The target was a DUF3786 domain-containing protein from Chloroflexota, possibly a single domain of the full protein. Its binding site consisted mostly of loops: a stretch near the N-terminus, a glycine-rich segment with hydrophobic side chains, and an acidic loop between two strands.

Target sequence: MGLKDKKLVNLQEIEGAVSPHTRQIDMALKTRKEALEYVADVPKLAEFIGGKAESLGIGEDWAISKEIFPGVQVFFIFNRADDEFPSNLRVLFSGDRIKLMKGEDLAGFVILYVIHMLRYVRDSNPGKQLPEVCYRV

Starting antibody Fv: VH: QVQLVQSGAEVKKPGASVKVSCKAFGYTFTKHSIHWVRQAPGQGLEWVGWIKPKDGKTRYAQKFQGRVTMTRDTSISTAYMELSRLRSDDTAVYYCARIRGRNTVYFDSWGQGTMVTVSS VL: DIQMTQSPSSVSASVGDRVTIACQASQYVDNRLNWYQQRPGKAPQLLIYAASTLQSGVPSRFSGSGSGTDFTLTINSLQPEDFATYYCQQGFIPPVTFGGGTKLEIK

This is the structural model for those sequences.
């Protein structure tokens, strides 16, 4: 499936400008994004969550798509920290059935799969001291 | 001190190809995607495509698919854009630009531009 | 792709005027909108990113505002060197896209 023709949207496009679940997602990602610095093998992470590695061309270090519901996908977009910026994790959505989902459900799936990514981080880094959030999965 | 330096102006006939270079200075070349953007005389900015220098992956605007090839040589920190089967409406200034940012991506550094003139 | 619509396409103003340029996105892009200045014969230069954050070295007479879909670039007390074309660009939803530009001419 070619990525070029997919329409990607943020949660505000789905819920409207006030988007009550955008802050919920943002906080969940903010508290967990540093753990994803420990991901060395992005294809393996993608496989672990049942998703696909993607290239979006917006300066991301990696992106992973996951079909969370038939006809609905979430894109996790990650940047590693560097000398100018901290690490960053954000999400976008796509799919022809996205209007069948409530923002609460989309937020729930985002949180579910980011926690699943942290399980991968814990499992693939035995013996390392990881961010505390990796141990609450 | 980030700088992108492009190759010089080109005059081409219809049907020919052109290859424009973009050499990066002042940063780690493999850390940032390079976008190519063109501007016909008196017109706005038109996105052509991007390349990730780390792995060479590319994405092209549909309009250019099949006519554009973007490559890079990481040993000399240089990106290339080749456009084939040139037409007179390909006459434009071609820019390379470095993408930056996290939640908001932007082009913080632009090459000086390369004028490509296609004349019959 | 997100379409970016700028208005007006051109504007004439006098030195010292306040000029406002609008940009509208076809989808919500939060505050993820950037502005560029392009002087004649030169490459574009980043002016503002994230709707309202001035790039280093940009004079304070430039300001940006807006969120969601509607954004504004404002130039207070227009100067002769501000004669240029201005482009908005969204940098949030791939692929990045540009507005059509606004040419600012000084009377």
């Amino acid at each position: 499936m070619g990525l070029k023709d997919k329409k990607l949207v943020n949660l505000q496009e789905i819920e409207g400008a006030v988007s009550p679940h955008t802050r919920q997602i943002d906080m969940a990602l903010k508290t967990r994004k540093e753990a994803l610095e420990y991901v060395a093998d992005v294809p393996k992470l993608a496989e672990f969550i049942g998703g696909k590695a993607e290239s979006l061309g917006i300066g991301e270090d990696w992106a992973i798509s996951k079909e969370i519901f038939p006809g609905v996908q979430v894109f996790f977009i990650f940047n590693r920290a560097d000398d100018e910026f901290p690490s960053n994790l954000r999400v976008l959505f796509s799919g022809d059935r996205i209007k069948l989902m409530k923002g609460e459900d989309l937020a729930g799936f985002v949180i579910l799969y980011v926690i699943h990514m942290l399980r991968y981080v814990r499992d693939s880094n035995p013996g390392k001291q990881l961010p505390e959030v990796c141990y609450r999965v | 001190q980030v700088q992108l330096v492009q190759s010089g102006a080109e005059v081409k006939k219809p049907g020919a190809s052109v290859k424009v270079s973009c050499k990066a200075f002042g940063y780690t070349f493999t850390k940032h995607s390079i976008h190519w953007v063109r501007q016909a005389p008196g017109q706005g900015l038109e996105w052509v495509g991007w390349i990730k220098p780390k792995d060479g992956k590319t994405r092209y605007a549909q309009k250019f698919q099949g006519r554009v090839t973007m490559t890079r040589d990481t040993s000399i920190s240089t990106a290339y854009m080749e456009l084939s089967r040139l037409r007179s409406d390909d006459t434009a200034v071609y820019y390379c630009a470095r993408i930056r940012g996290r939640n908001t991506v932007y082009f913080d550094s632009w090459g000086q531009g390369t004028m490509v003139t296609v004349s019959s | 792709d997100i379409q970016m619509t700028q208005s007006p396409s051109s504007v004439s103003a006098s030195v010292g005027d306040r000029v406002t340029i609008a940009c509208q996105a076809s989808q919500y892009v939060d505050n993820r909108l950037n502005w560029y200045q392009q002087r004649p014969g030169k490459a574009p230069q980043l002016l503002i990113y994230a709707a309202s954050t001035l790039q280093s070295g940009v004079p304070s007479r430039f300001s940006g505002s807006g969120s969601g879909t509607d954004f504004t670039l404002t130039i207070n007390s227009l100067q002769p060197e501000d004669f240029a074309t201005y482009y908005c660009q969204q940098g949030f939803i791939p692929p990045v896209t540009f507005g059509g530009g606004t040419k600012l001419e000084i009377k």

Every structure and every statement about binding here came from computational prediction, not measurement. Antibody residues are marked HC (heavy chain) or LC (light chain), unmarked residues are the target's, and numbering is sequential along each chain. The starting Fv was the first baseline, the design against which mutants were compared.

The first mutant, HC R100Y/LC P94S, was expected to be a much weaker binder. HC Arg100 had formed a salt bridge with Glu84, and LC Pro94 had rested against Leu8, Leu56 and Ile58. The mutant could not be placed reliably on the target, so the loss could not be divided between charge pairing and hydrophobic packing.

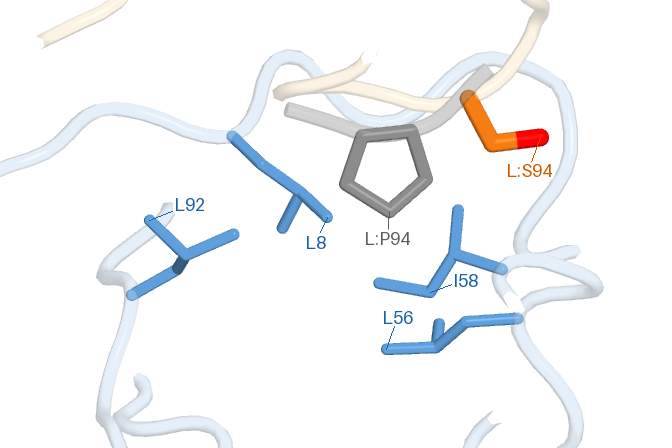
LC P94S overlaid on the baseline pose near Leu8, Leu56 and Ile58, with the old side chain gray, the new orange and target residues blue. In every panel, a dashed line is a polar contact in that particular model; the text goes by what most predictions agree on, which may be fewer bonds.

With HC W50Q/LC Q27V, computed binding went down sharply. HC Trp50 had covered Ser55, Leu56 and Gly57, while LC Gln27 had touched Lys7 and Glu13. No dependable complex emerged. Glutamine may have been a poor substitute for a broad indole ring, although neither swap was tested alone.

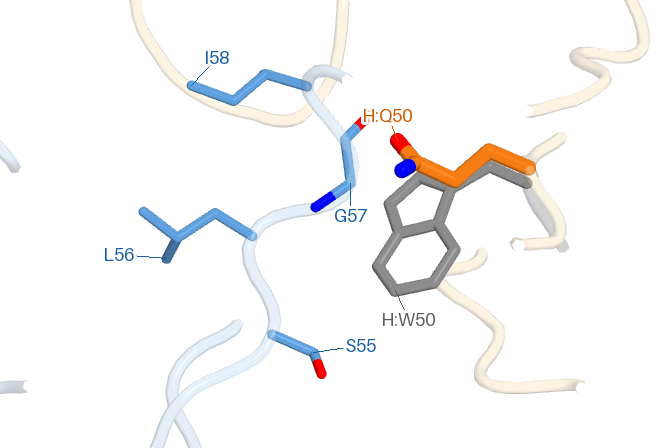
HC W50Q overlaid on the baseline pose beside Ser55 through Ile58.

HC S33Y/LC V96I was computed to be highly favorable and became the baseline. In CDR-H1, serine had scarcely reached Gly59, whereas tyrosine lay against Gly57, Gly59 and Glu60 and hydrogen-bonded to Glu60 and the Gly57 backbone. Glycines leave the main chain accessible to such a ring. The pose shifted, and HC Asn103 paired its backbone with that of Ile58. LC position 96 made no persistent contact before or after, suggesting that tyrosine contributed more.

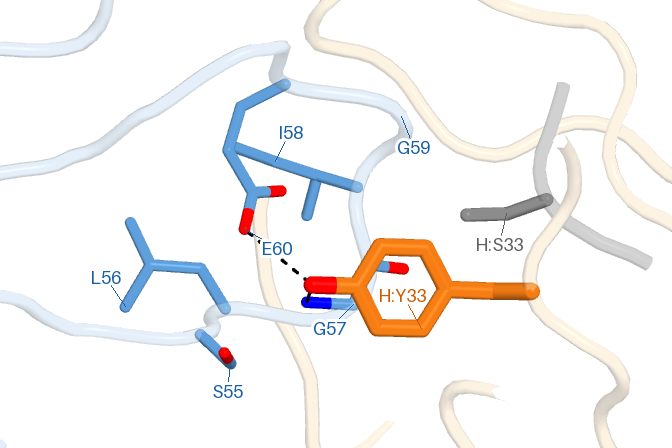
HC S33Y beside Gly57, Gly59 and Glu60.

The predicted effect of LC F92M/P94H was strongly negative. In CDR-L3, LC Phe92 had contacted Val9, Asn10 and Leu92, of which methionine kept only Asn10. Histidine merely grazed Leu56 and Ile58, where proline had fitted against Ile58. Both swaps thus thinned the hydrophobic contact, a plausible cause of the decline.

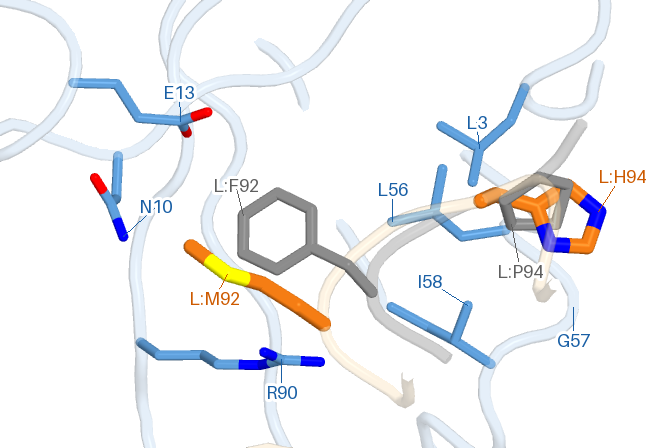
LC F92M/P94H near Asn10, Leu56 and Ile58.

HC R59K/I99H left computed binding about unchanged and was not retained. Lysine gave up the arginine's salt bridge to Asp5, while histidine met Ile58 as isoleucine had. New links from HC Lys57 to Ser55 and from LC Asp30 to Arg90 may have offset the losses, which included hydrogen bonds from HC Tyr33.

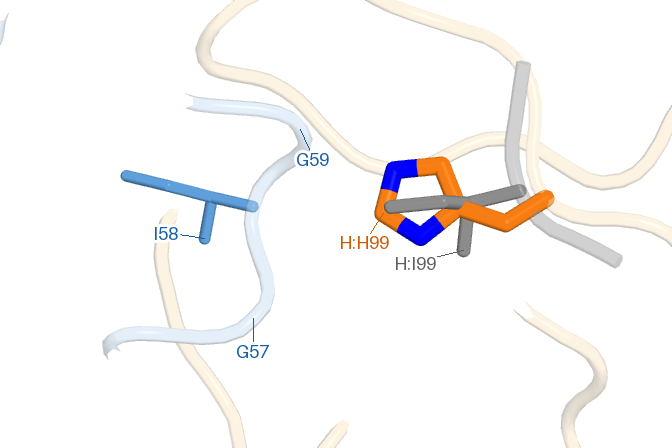
HC I99H beside Gly57, Ile58 and Gly59.

The mutant HC W50I/N103Y with LC Y28M/R32W was far inferior by the score. HC Ile50 retained only Gly57 of the tryptophan's partners. HC Tyr103 leaned on Phe85 and Asn88, abandoning the asparagine's hydrogen bonds to Ile58 and Arg90. LC Met28 preserved the earlier contacts and LC Trp32 still lay against Arg90, which made the heavy-chain swaps the likelier cause.

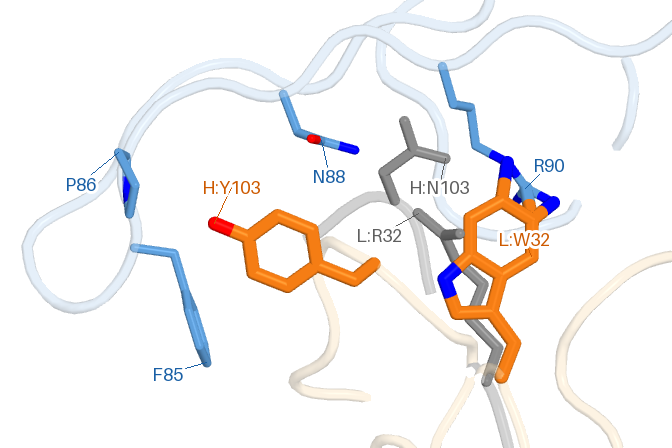
HC N103Y/LC R32W near Phe85, Asn88 and Arg90, with the old binder overlaid on the new pose.

With HC K57D/LC D30R, computed binding went up, and both swaps entered the baseline. HC Asp57 hydrogen-bonded to Ser55, which lysine had only brushed. At LC position 30, a hydrogen bond to Asn10 gave way to a salt bridge with Asp26. HC Arg100 also gained a salt bridge to Asp82, so the benefit may have been spread over several polar contacts.

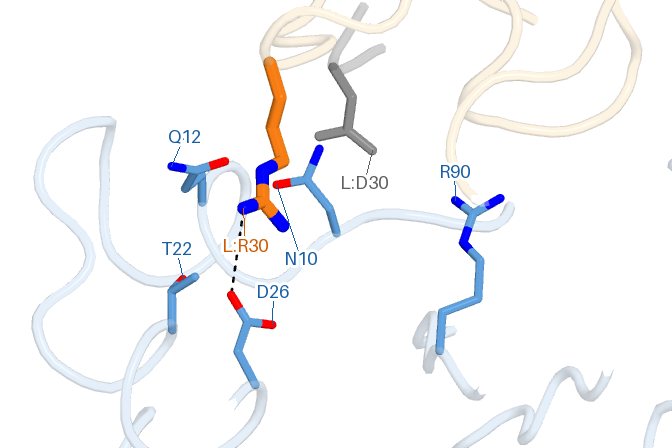
LC D30R near Asn10, Asp26 and Arg90.

The predicted effect of LC R32Y/I96V was neutral, and the baseline stood. Unlike the arginine, which had no lasting partner, tyrosine hydrogen-bonded to Asn88 and lay against Arg90. The shorter valine, however, nearly lost the contact with Ile58 that LC Ile96 made in this baseline. Gain and loss may have cancelled.

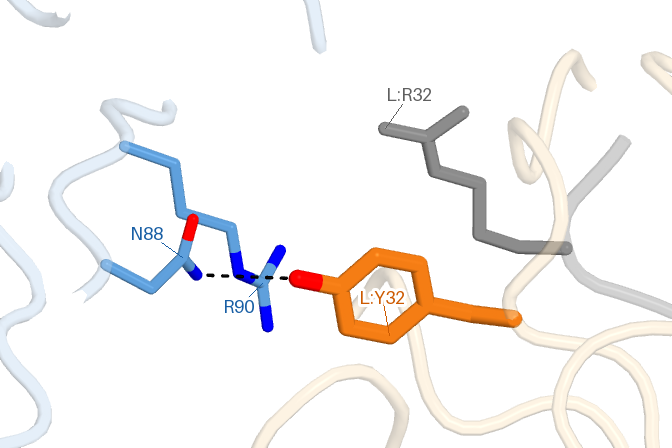
LC R32Y beside Asn88 and Arg90.

HC Y33M/LC Y28N was computed to be very unfavorable. Methionine still covered Gly57 and Gly59 but lost the tyrosine's hydrogen bonds and its contact with Glu60. LC Asn28 kept the main-chain bonds to Asn10 and Glu13 but no longer rested on Gln12. Either missing aromatic side chain could have mattered.

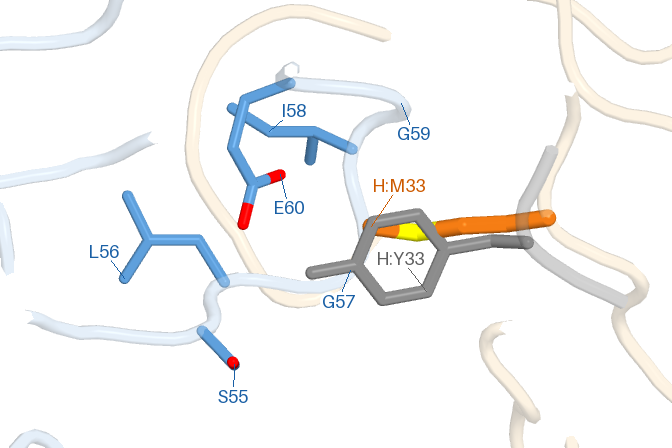
HC Y33M beside Gly57, Gly59 and Glu60.

For HC I99R/LC Y28D, computed binding fell steeply. HC Ile99 had lain against Ile58, and LC Tyr28 against Gln12. The mutant yielded no trustworthy pose, but replacing packing side chains with charged ones probably carried a cost, since charges resist being withdrawn from water.

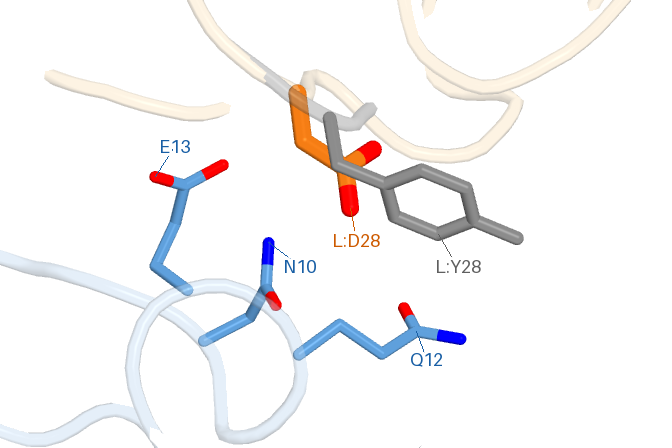
LC Y28D overlaid on the baseline pose near Asn10, Gln12 and Glu13.

LC I93Y/P94V was expected to be a weaker binder. Tyrosine kept the isoleucine's contact with Leu8 but lost Leu92. Valine only skimmed Leu56 through Ile58, whereas proline had nestled against Leu8 and Ile58. Hydrophobic character alone seemed insufficient here, with shape or proline's rigidity also counting.

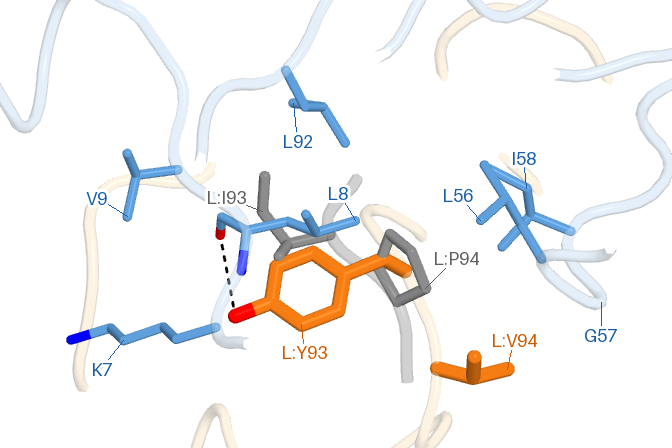
LC I93Y/P94V near Leu8, Ile58 and Leu92.

The mutant HC R100Y/LC R30D was level with the baseline by the score and was set aside. Tyrosine forfeited the salt bridges to Asp82 and Glu84. LC Asp30 exchanged the Asp26 pairing for a salt bridge with Arg90 and a hydrogen bond to Asn10. HC Arg100 was therefore replaceable in this setting, hinting that LC P94S had been the more damaging swap in the first mutant.

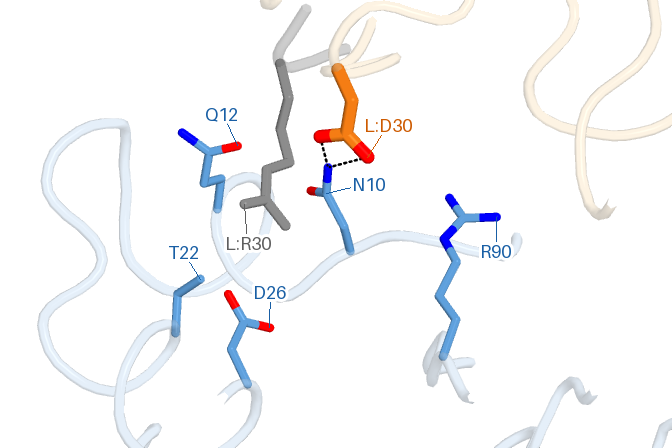
LC R30D near Asn10, Asp26 and Arg90.

HC Y33N/LC I96L had a negative predicted effect. Asparagine, though polar, hardly reached Gly57 through Gly59 and reproduced none of the tyrosine's hydrogen bonds. Leucine maintained the contact with Ile58, so the shortened heavy-chain residue was the more probable cause.

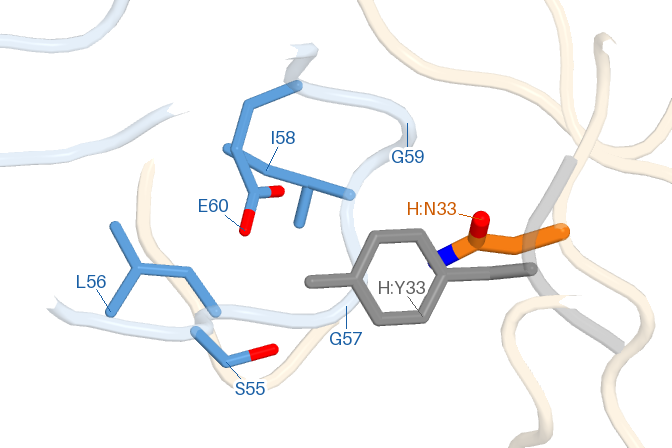
HC Y33N beside Gly57 through Glu60.

For HC Y33F/R100Y, computed binding went down. Phenylalanine preserved the ring's packing but, lacking a hydroxyl, lost the hydrogen bonds to Glu60 and the backbones of Leu56 and Gly57. HC Tyr100 stayed against Phe85 and offered Glu84 a hydrogen bond in place of the arginine's salt bridges.

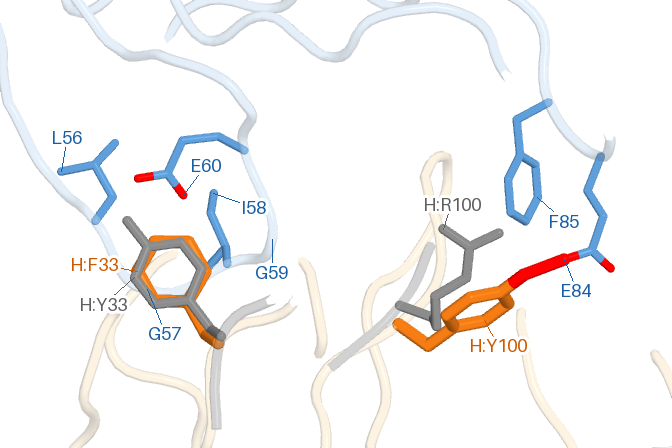
HC Y33F/R100Y near Gly57, Glu60, Glu84 and Phe85.

HC Y33F/LC R30D was inferior by the score. Phenylalanine again packed without hydrogen bonding, LC position 30 traded Asp26 for Asn10, and the pose shifted. Because HC R100Y and LC R30D had been neutral together, while each fared worse alongside HC Y33F, the missing hydroxyl was the simplest explanation.

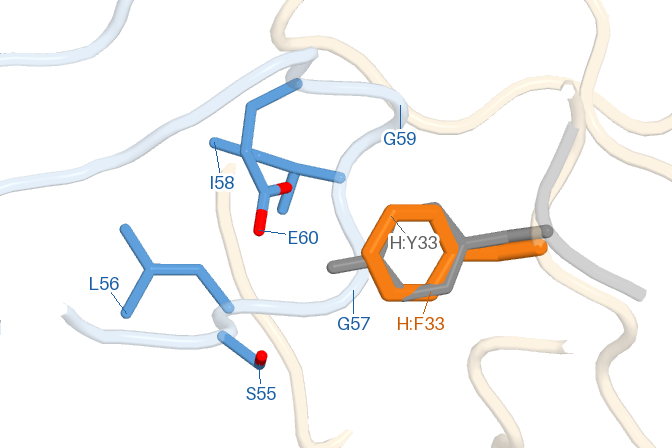
HC Y33F beside Leu56, Gly57 and Glu60.

HC G101A/R102M, a pair of adjacent swaps in CDR-H3, was computed to be strongly unfavorable. Methionine still lay against Asn79 and Phe85 but lost the arginine's salt bridge to Asp82, its hydrogen bond to the Arg80 backbone and its contact with Asn88. Alanine pressed on Gly59, whereas glycine had only grazed Asn79 and Phe85. The acidic loop may have suited a positive side chain better, and the added methyl may also have restricted the shape of CDR-H3.

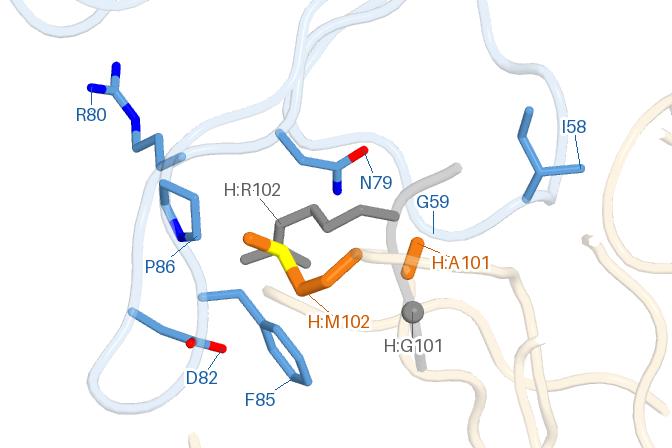
HC G101A/R102M near Gly59, Asn79, Arg80, Asp82 and Phe85.

HC R59D with LC V29I/R30D/R32Y was expected to be a stronger binder and became the baseline. HC Asp59 lost a hydrogen bond to the Ser55 backbone but stayed against Lys4, where a negative charge may have been better suited. LC Ile29 lightly touched Asn10, LC Asp30 hydrogen-bonded to it in place of the Asp26 salt bridge, and LC Tyr32 settled against Arg90. Neither LC Val29 nor LC Arg32 had held a stable contact. No single swap could be credited, particularly as LC R30D and LC R32Y had each appeared in neutral mutants.

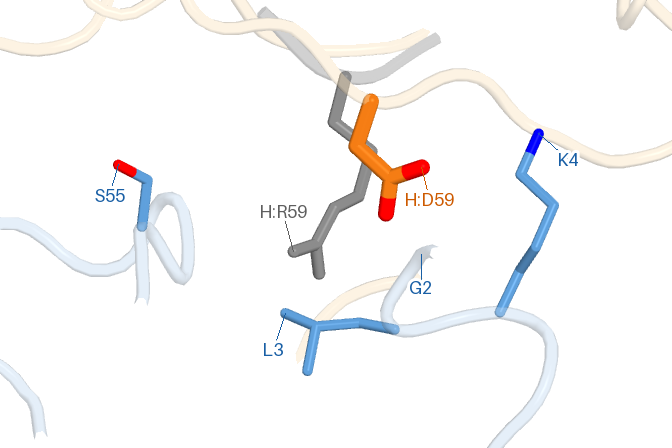
HC R59D near Lys4 and Ser55.

This mutant was the best overall, with a confidently modelled interface and computed binding far above that of the start. It carried HC S33Y/K57D/R59D and LC V29I/R32Y/V96I, with LC position 30 back at its original aspartate.

Final Fv: VH: QVQLVQSGAEVKKPGASVKVSCKAFGYTFTKHYIHWVRQAPGQGLEWVGWIKPKDGDTDYAQKFQGRVTMTRDTSISTAYMELSRLRSDDTAVYYCARIRGRNTVYFDSWGQGTMVTVSS VL: DIQMTQSPSSVSASVGDRVTIACQASQYIDNYLNWYQQRPGKAPQLLIYAASTLQSGVPSRFSGSGSGTDFTLTINSLQPEDFATYYCQQGFIPPITFGGGTKLEIK

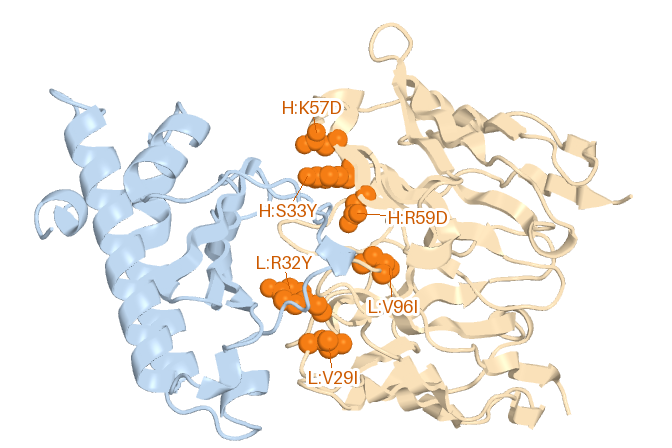
The final complex, with the target pale blue, the binder pale orange and side chains that differ from the start as orange spheres.

The predictions favored, above all, a close fit around the loop from Ser55 to Glu60. The best-supported preference was tyrosine at HC position 33, with its ring over the glycines and its hydroxyl available for hydrogen bonds. HC Trp50, HC His35 and HC Asp57 engaged the same loop, while HC Ile99, HC Val105 and LC Pro94 surrounded Ile58. Toward the target's N-terminus, the favored designs kept aromatic LC Tyr28 and LC Phe92 and aliphatic LC Ile93. Around the acidic loop they used HC Arg102, HC Asn103 and the more replaceable HC Arg100. Charges at HC position 59 and LC positions 30 and 32 could be varied. The changes to avoid, all judged from combined swaps, were removing the ring or hydroxyl of HC Tyr33, shrinking HC Trp50, replacing LC Pro94, putting arginine at HC position 99, and disturbing HC Gly101 through HC Asn103.